Researcher: The target is a bacterial HU family DNA-binding protein: MPITKKEFIKQLAEKMETNEKETEKWVEAYTQTLIDIFKTGEGVTITGLGGFHVSYGYGKTMKFKFNPSQKIKKMMGWSSTFKGDV
The starting design is a 71-residue minibinder: MEEEEEEEGGSGEEEDLRRLFSEFMRLLESAKNEEQAIKLIAAFILAFTIMEANPSLAEPAIELLKEIFES

The predicted pose of the binder on its target:
Amino acid sequence: MPITKKEFIKQLAEKMETNEKETEKWVEAYTQTLIDIFKTGEGVTITGLGGFHVSYGYGKTMKFKFNPSQKIKKMMGWSSTFKGDV
Amino acid sequence: MEEEEEEEGGSGEEEDLRRLFSEFMRLLESAKNEEQAIKLIAAFILAFTIMEANPSLAEPAIELLKEIFES
Repeated sequence: MPITKKEFIKQLAEKMETNEKETEKWVEAYTQTLIDIFKTGEGVTITGLGGFHVSYGYGKTMKFKFNPSQKIKKMMGWSSTFKGDV
Repeated sequence: MEEEEEEEGGSGEEEDLRRLFSEFMRLLESAKNEEQAIKLIAAFILAFTIMEANPSLAEPAIELLKEIFES
């Protein structure tokens, strides 16, 4: 049975030792902060994961690059930057 | 008591991360515009952050990724 968002927030709140309302606010704020950063064309580097950079090409598609950390590269067997188009 | 907590290169965590990346790639192909793609990338980073801090929440975090993308 899949876990609902409400149940996920409840379990996360217990791990964070806070209430569900504060936990939901944090999840939404974290997500929105990342969205806002990417909309400016800035990059984000996450320790242990790597770096994301978003660029906007010829007015047709958004492109992104993911530069995995050395940890992730070894774990996944990747040798180069991960790239994608939308 | 467990003394067997030595991670074998994080095999269980490694599998969870592979699932996360797999779902991210699958959903990215479904993204119809840049707004959805950015939202998906943000949700992916959120799920990774949660999973790294709370390995027991891996499956729910992956489900949260899907829910955020679809909302």
Where do they meet?

Modeller: Binder helix 2 lies along a hydrophobic surface including target Y30, L34, F38 and F52. Helix 1 covers target F66, M75 and W78, while helix 3 meets target K5 and F8. All structures and binding outcomes here are predictions from a modelled interface, not measurements.

Researcher: The first candidate is G9D/N33D/I45L/L46A. Binder G9 and N33 make little contact, I45 nestles among target Y30, L34, F38, I46 and F52, and binder L46 touches target Y30. Is binding tightened or loosened?

Modeller: Greatly loosened, by prediction. No reliable pose emerges. Reshaping the hydrophobic centre may be responsible, but the four mutations cannot be separated.

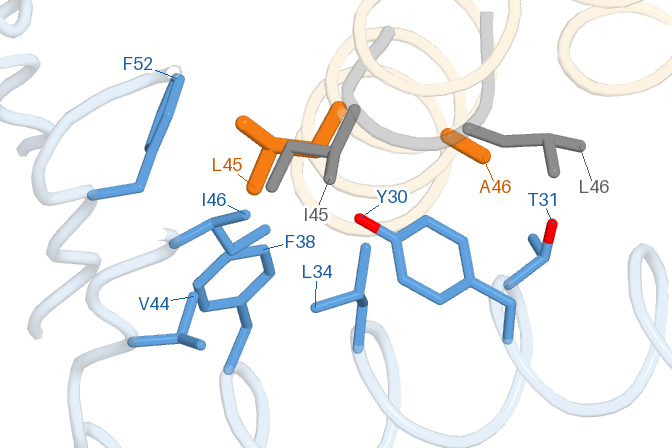
I45L/L46A near target Y30, L34 and F52, with old side chains gray, new ones orange and target residues blue. Here and below, any dashes link polar atoms that lie close in one sampled model; the description keeps to bonds found in a majority of the models.

Researcher: Binder A37 touches target M62 and V86; binder I41 touches target F38, F52 and F64. How would you describe the impact of A37W/I41F?

Modeller: Negligible, the predictions suggest. W37 adds target F64, and F41 adds target V54, K65 and F66. These strands apparently accommodate rings without rewarding them.

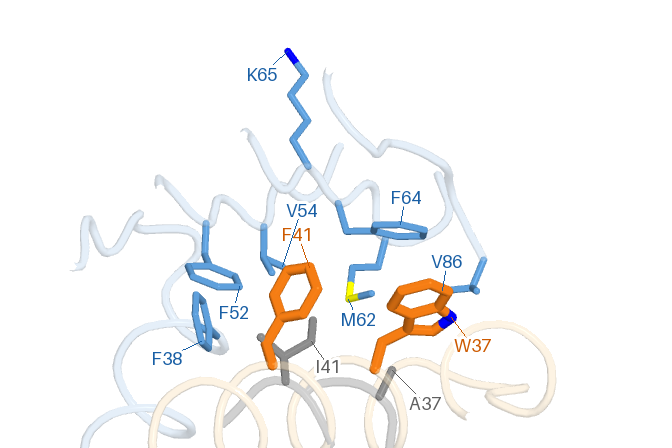
A37W/I41F beside target F52, M62 and F64.

Researcher: Binder A42 faces target L34 and I35, and binder T49 hydrogen-bonds to target Y30. Does A42M/T49R bind better or worse than the running best?

Modeller: Far worse; predicted binding drops, with no dependable pose. Methionine may crowd the target helix, and arginine may forfeit the hydrogen bond.

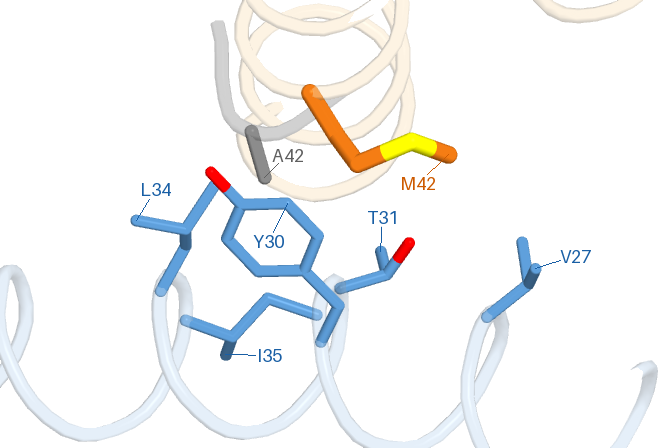
A42M near target T31, L34 and I35.

Researcher: Binder E14 rests on target M75, and binder L64 on target K5 and F8. Is E14L/L64D bad news?

Modeller: Yes, modelled binding suffers badly, and the binder cannot be placed confidently. Aspartate probably makes a poor partner for the nonpolar ring of target F8.

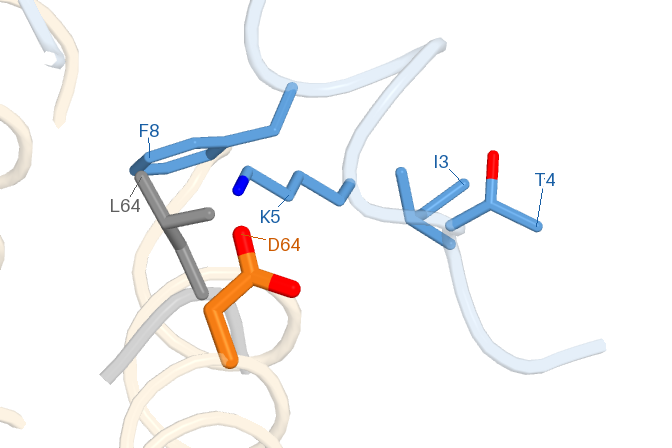
L64D beside target K5 and F8.

Researcher: E14W/A42M revisits the positions facing target M75 and target L34 and I35. Tightened or loosened?

Modeller: Predicted to be much looser, again without a credible pose. Two losses share A42M, suggesting limited room there, though neither isolates it.

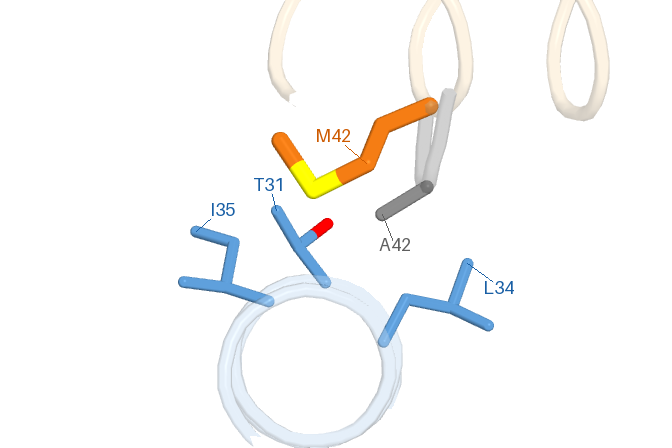
A42M with target T31, L34 and I35.

Researcher: Binder I38 touches target I35, F38 and M62, while binder I45 fills the hydrophobic centre. What is the impact of I38W/I45F?

Modeller: Strongly negative in the prediction, with no trustworthy pose. The rings plausibly overfill spaces that fit isoleucine.

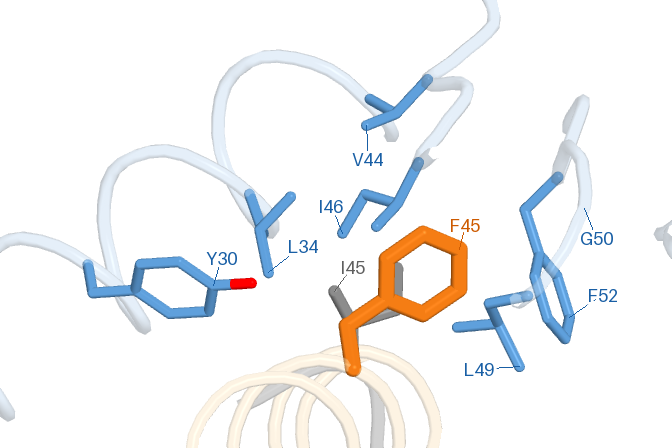
I45F among target Y30, L34, I46 and F52.

Researcher: Binder L28 leans on target F64, and binder A61 grazes target F8. I'm considering ordering L28M/A61S. Better or worse?

Modeller: Better; predicted binding improves, and this becomes the running best. M28 retains target F64, and binder E67 gains a hydrogen bond to the target K5 backbone. Flexible methionine may fit the ring better, but either mutation could contribute.

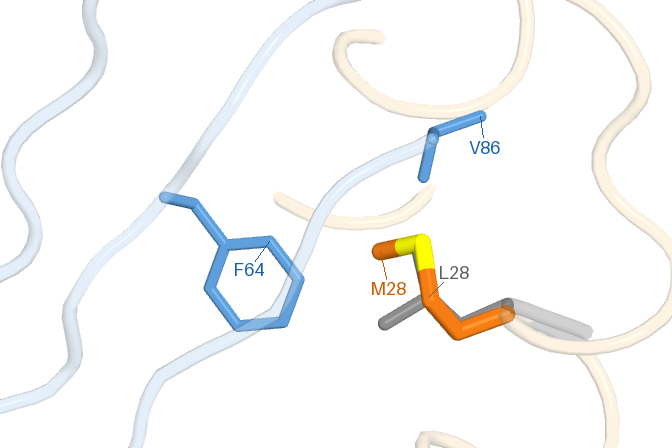
L28M beside target F64 and V86.

Researcher: Binder F21 contacts target L49, F66, I72, M76 and W78; binder M25 also touches that tryptophan. Is F21L/M25F bad news?

Modeller: No, it is predicted to be neutral. L21 loses target L49, while F25 adds target F66 and F82, so moving the ring one helical turn may balance out.

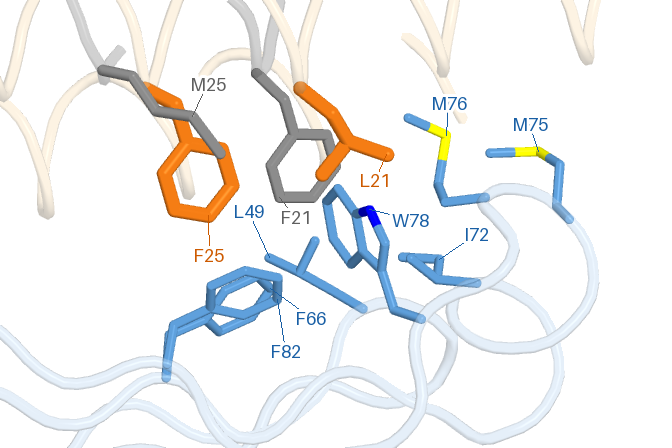
F21L/M25F near target F66, W78 and F82.

Researcher: Next is E14S/E34H/A42V/P60K. In order, the old residues touch target M75; Y56; L34 and I35; and I3 and F8. Does binding tighten or loosen?

Modeller: It loosens sharply, as modelled. H34 hydrogen-bonds to the target backbone at K60 and M62, and V42 adds target T31 and F38, but binder K60 loses target F8. Crowding at 42 or losing proline may outweigh the additions.

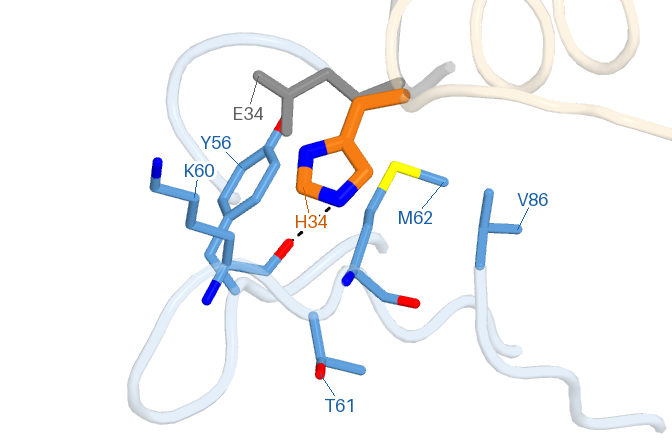
E34H near target Y56, K60 and M62.

Researcher: E14V/T49Y replaces the glutamate on target M75 and the threonine bonded to target Y30. How would you describe its impact?

Modeller: Negative, by prediction. V14 keeps its contact, but Y49 moves to target I46. Losing threonine's hydrogen bond may matter, although target Y30 now bonds to the binder's A42 backbone.

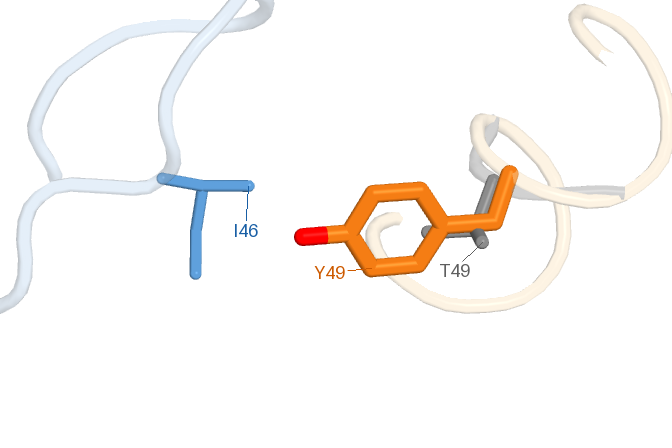
T49Y beside target I46, with the old binder laid onto the new pose.

Researcher: Binder E13 has no stable contact, and L64 sits against target F8. Does E13D/L64P bind better or worse?

Modeller: Far worse, as computed. P64 meets target P2 and I3 instead, and binder S56 loses its hydrogen bond to target K15. Proline, lacking a backbone amide hydrogen, probably distorts helix 3.

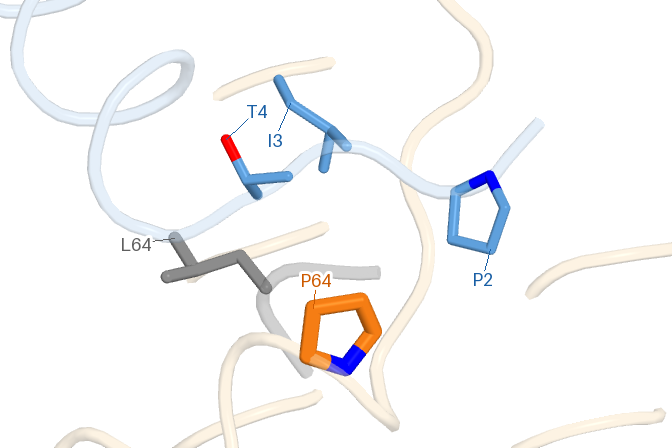
L64P near target P2 and I3, with the old binder superimposed on the new pose.

Researcher: Binder M28 contacts target F64, and binder N33 only brushes target V86. Frankly, is M28Y/N33M bad news?

Modeller: No, expected binding is about the same. Y28 keeps target F64, reaches target G84, D85 and V86, and hydrogen-bonds to the D85 backbone. Contacts at the target's very end may be worth little.

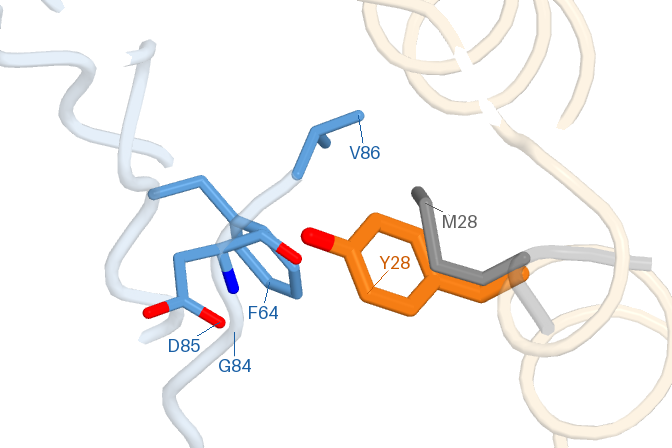
M28Y beside target F64, D85 and V86.

Researcher: Consider E34P/F48Y/I50V/N54E. In order, the old residues meet target Y56; G48 and L49; F8 and L12; and K15. Tightened or loosened?

Modeller: Tightened, by prediction, so all four carry forward. P34 meets target T61 and M62, Y48 hydrogen-bonds to the target G48 backbone, and V50 and E54 keep their partners. Tyrosine's hydroxyl and an acid near lysine could both help, though neither is isolated.

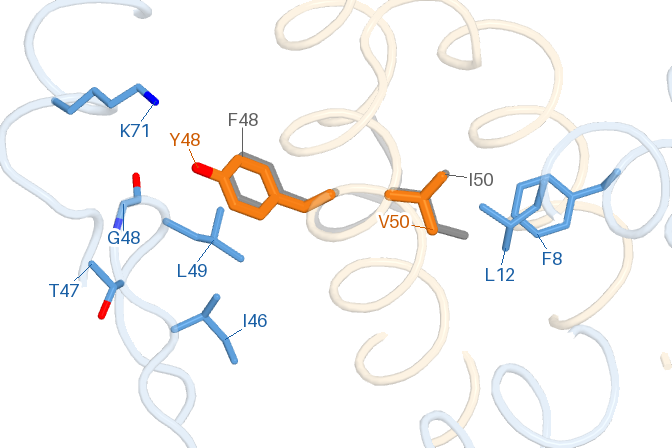
F48Y/I50V near target F8, L12, G48 and L49.

Researcher: Binder F21 still spans target L49, F66, I72, M76 and W78, and binder E63 touches target I3. What is the impact of F21W/E63G?

Modeller: Positive in the prediction, giving a new running best. W21 lies against target F66, W78 and F82, binder L17 shifts onto target I72 and M76, and G63 makes little contact. The broad indole may suit this aromatic cluster, although G63 could contribute.

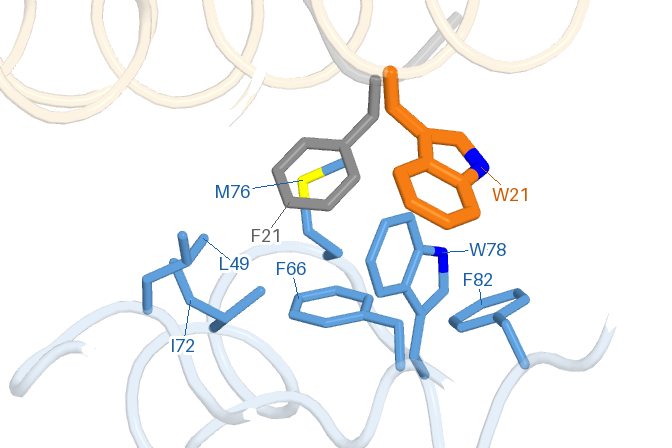
F21W among target F66, W78 and F82.

Researcher: Binder I38 touches target I35, F38, K39 and M62; binder P60 touches target I3. If I order I38L/P60A, should I expect better or worse binding?

Modeller: Expect far worse. L38 keeps those partners and adds target V54, while A60 switches to target F8. The contacts do not explain so large a drop.

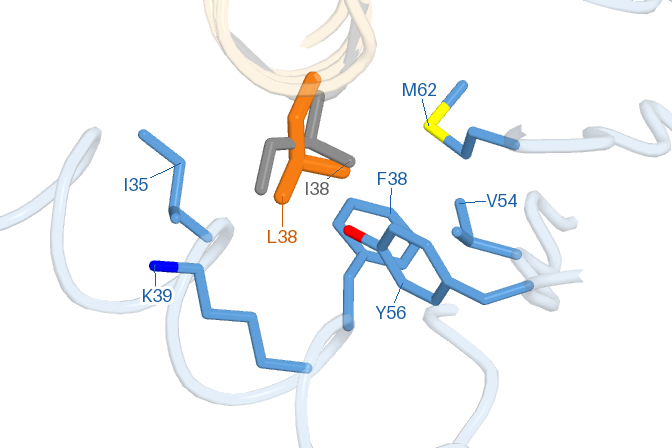
I38L among target I35, F38, V54 and M62.

Researcher: Binder S22 has no lasting contact, and A37 faces target M62 and V86. Is S22R/A37E bad news?

Modeller: Yes, predicted binding suffers. R22 finds no steady partner, and E37 trades alanine's contacts for target F64. A charge probably suits this nonpolar patch poorly.

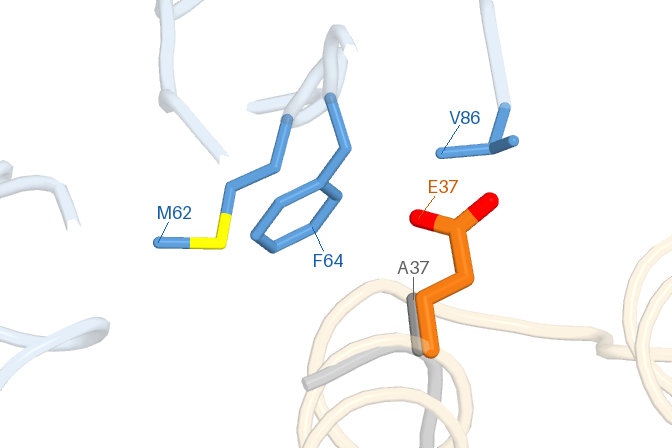
A37E near target M62, F64 and V86.

Researcher: Binder I38, I41 and F44 together cover target F38, L49, F52 and their neighbours, while binder E67 touches target T4 and K5. With I38K/I41A/F44H/E67A, is binding tightened or loosened?

Modeller: Greatly loosened, as modelled, and the pose shifts. K38 keeps only target F38, H44 loses target F52, A41 retains its partners and A67 scarcely makes contact. Smaller or more polar side chains likely weaken the hydrophobic core.

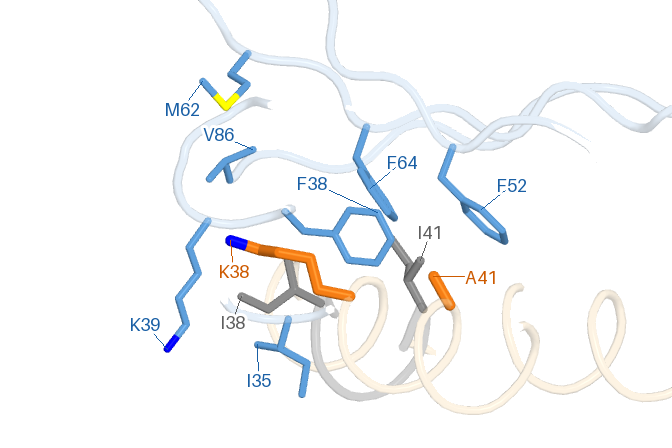
I38K/I41A near target F38, F52 and F64.

Researcher: Which design is best overall?

Modeller: The one carrying F21W/L28M/E34P/F48Y/I50V/N54E/A61S/E63G, predicted to bind far better than the start, with a confidently modelled interface: MEEEEEEEGGSGEEEDLRRLWSEFMRLMESAKNPEQAIKLIAAFILAYTVMEAEPSLAEPSIGLLKEIFES

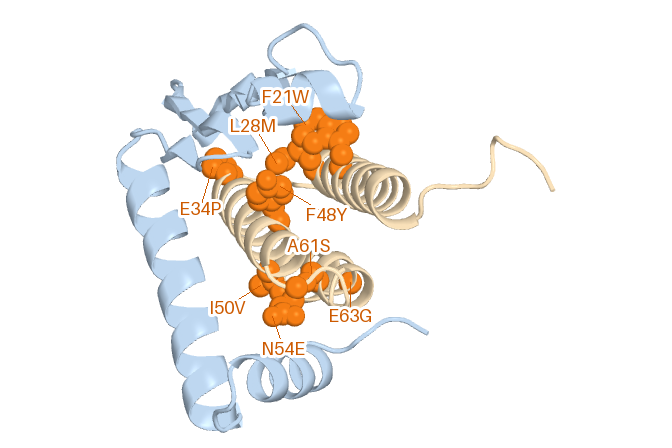
The final complex, with the target pale blue, the binder pale orange and side chains that differ from the start as orange spheres.

Researcher: What does this target want from a binder?

Modeller: The predictions favor a hydrophobic helix 2, with binder I38, I41, F44 and I45 covering the surface around target F38 and F52, a small A42, and T49 and Y48 supplying hydrogen bonds. On the flanks, they favor binder W21 in the aromatic cluster, M28 against target F64 and binder L64 against target F8.

They disfavor candidates that enlarge binder 42 or 49, replace I38, I45, P60 or E14, put charge at 37, or put aspartate or proline at 64. Rings at 28, 37 and 41 appear tolerated without gain. Because the mutations come in groups, each single-position preference remains an inference.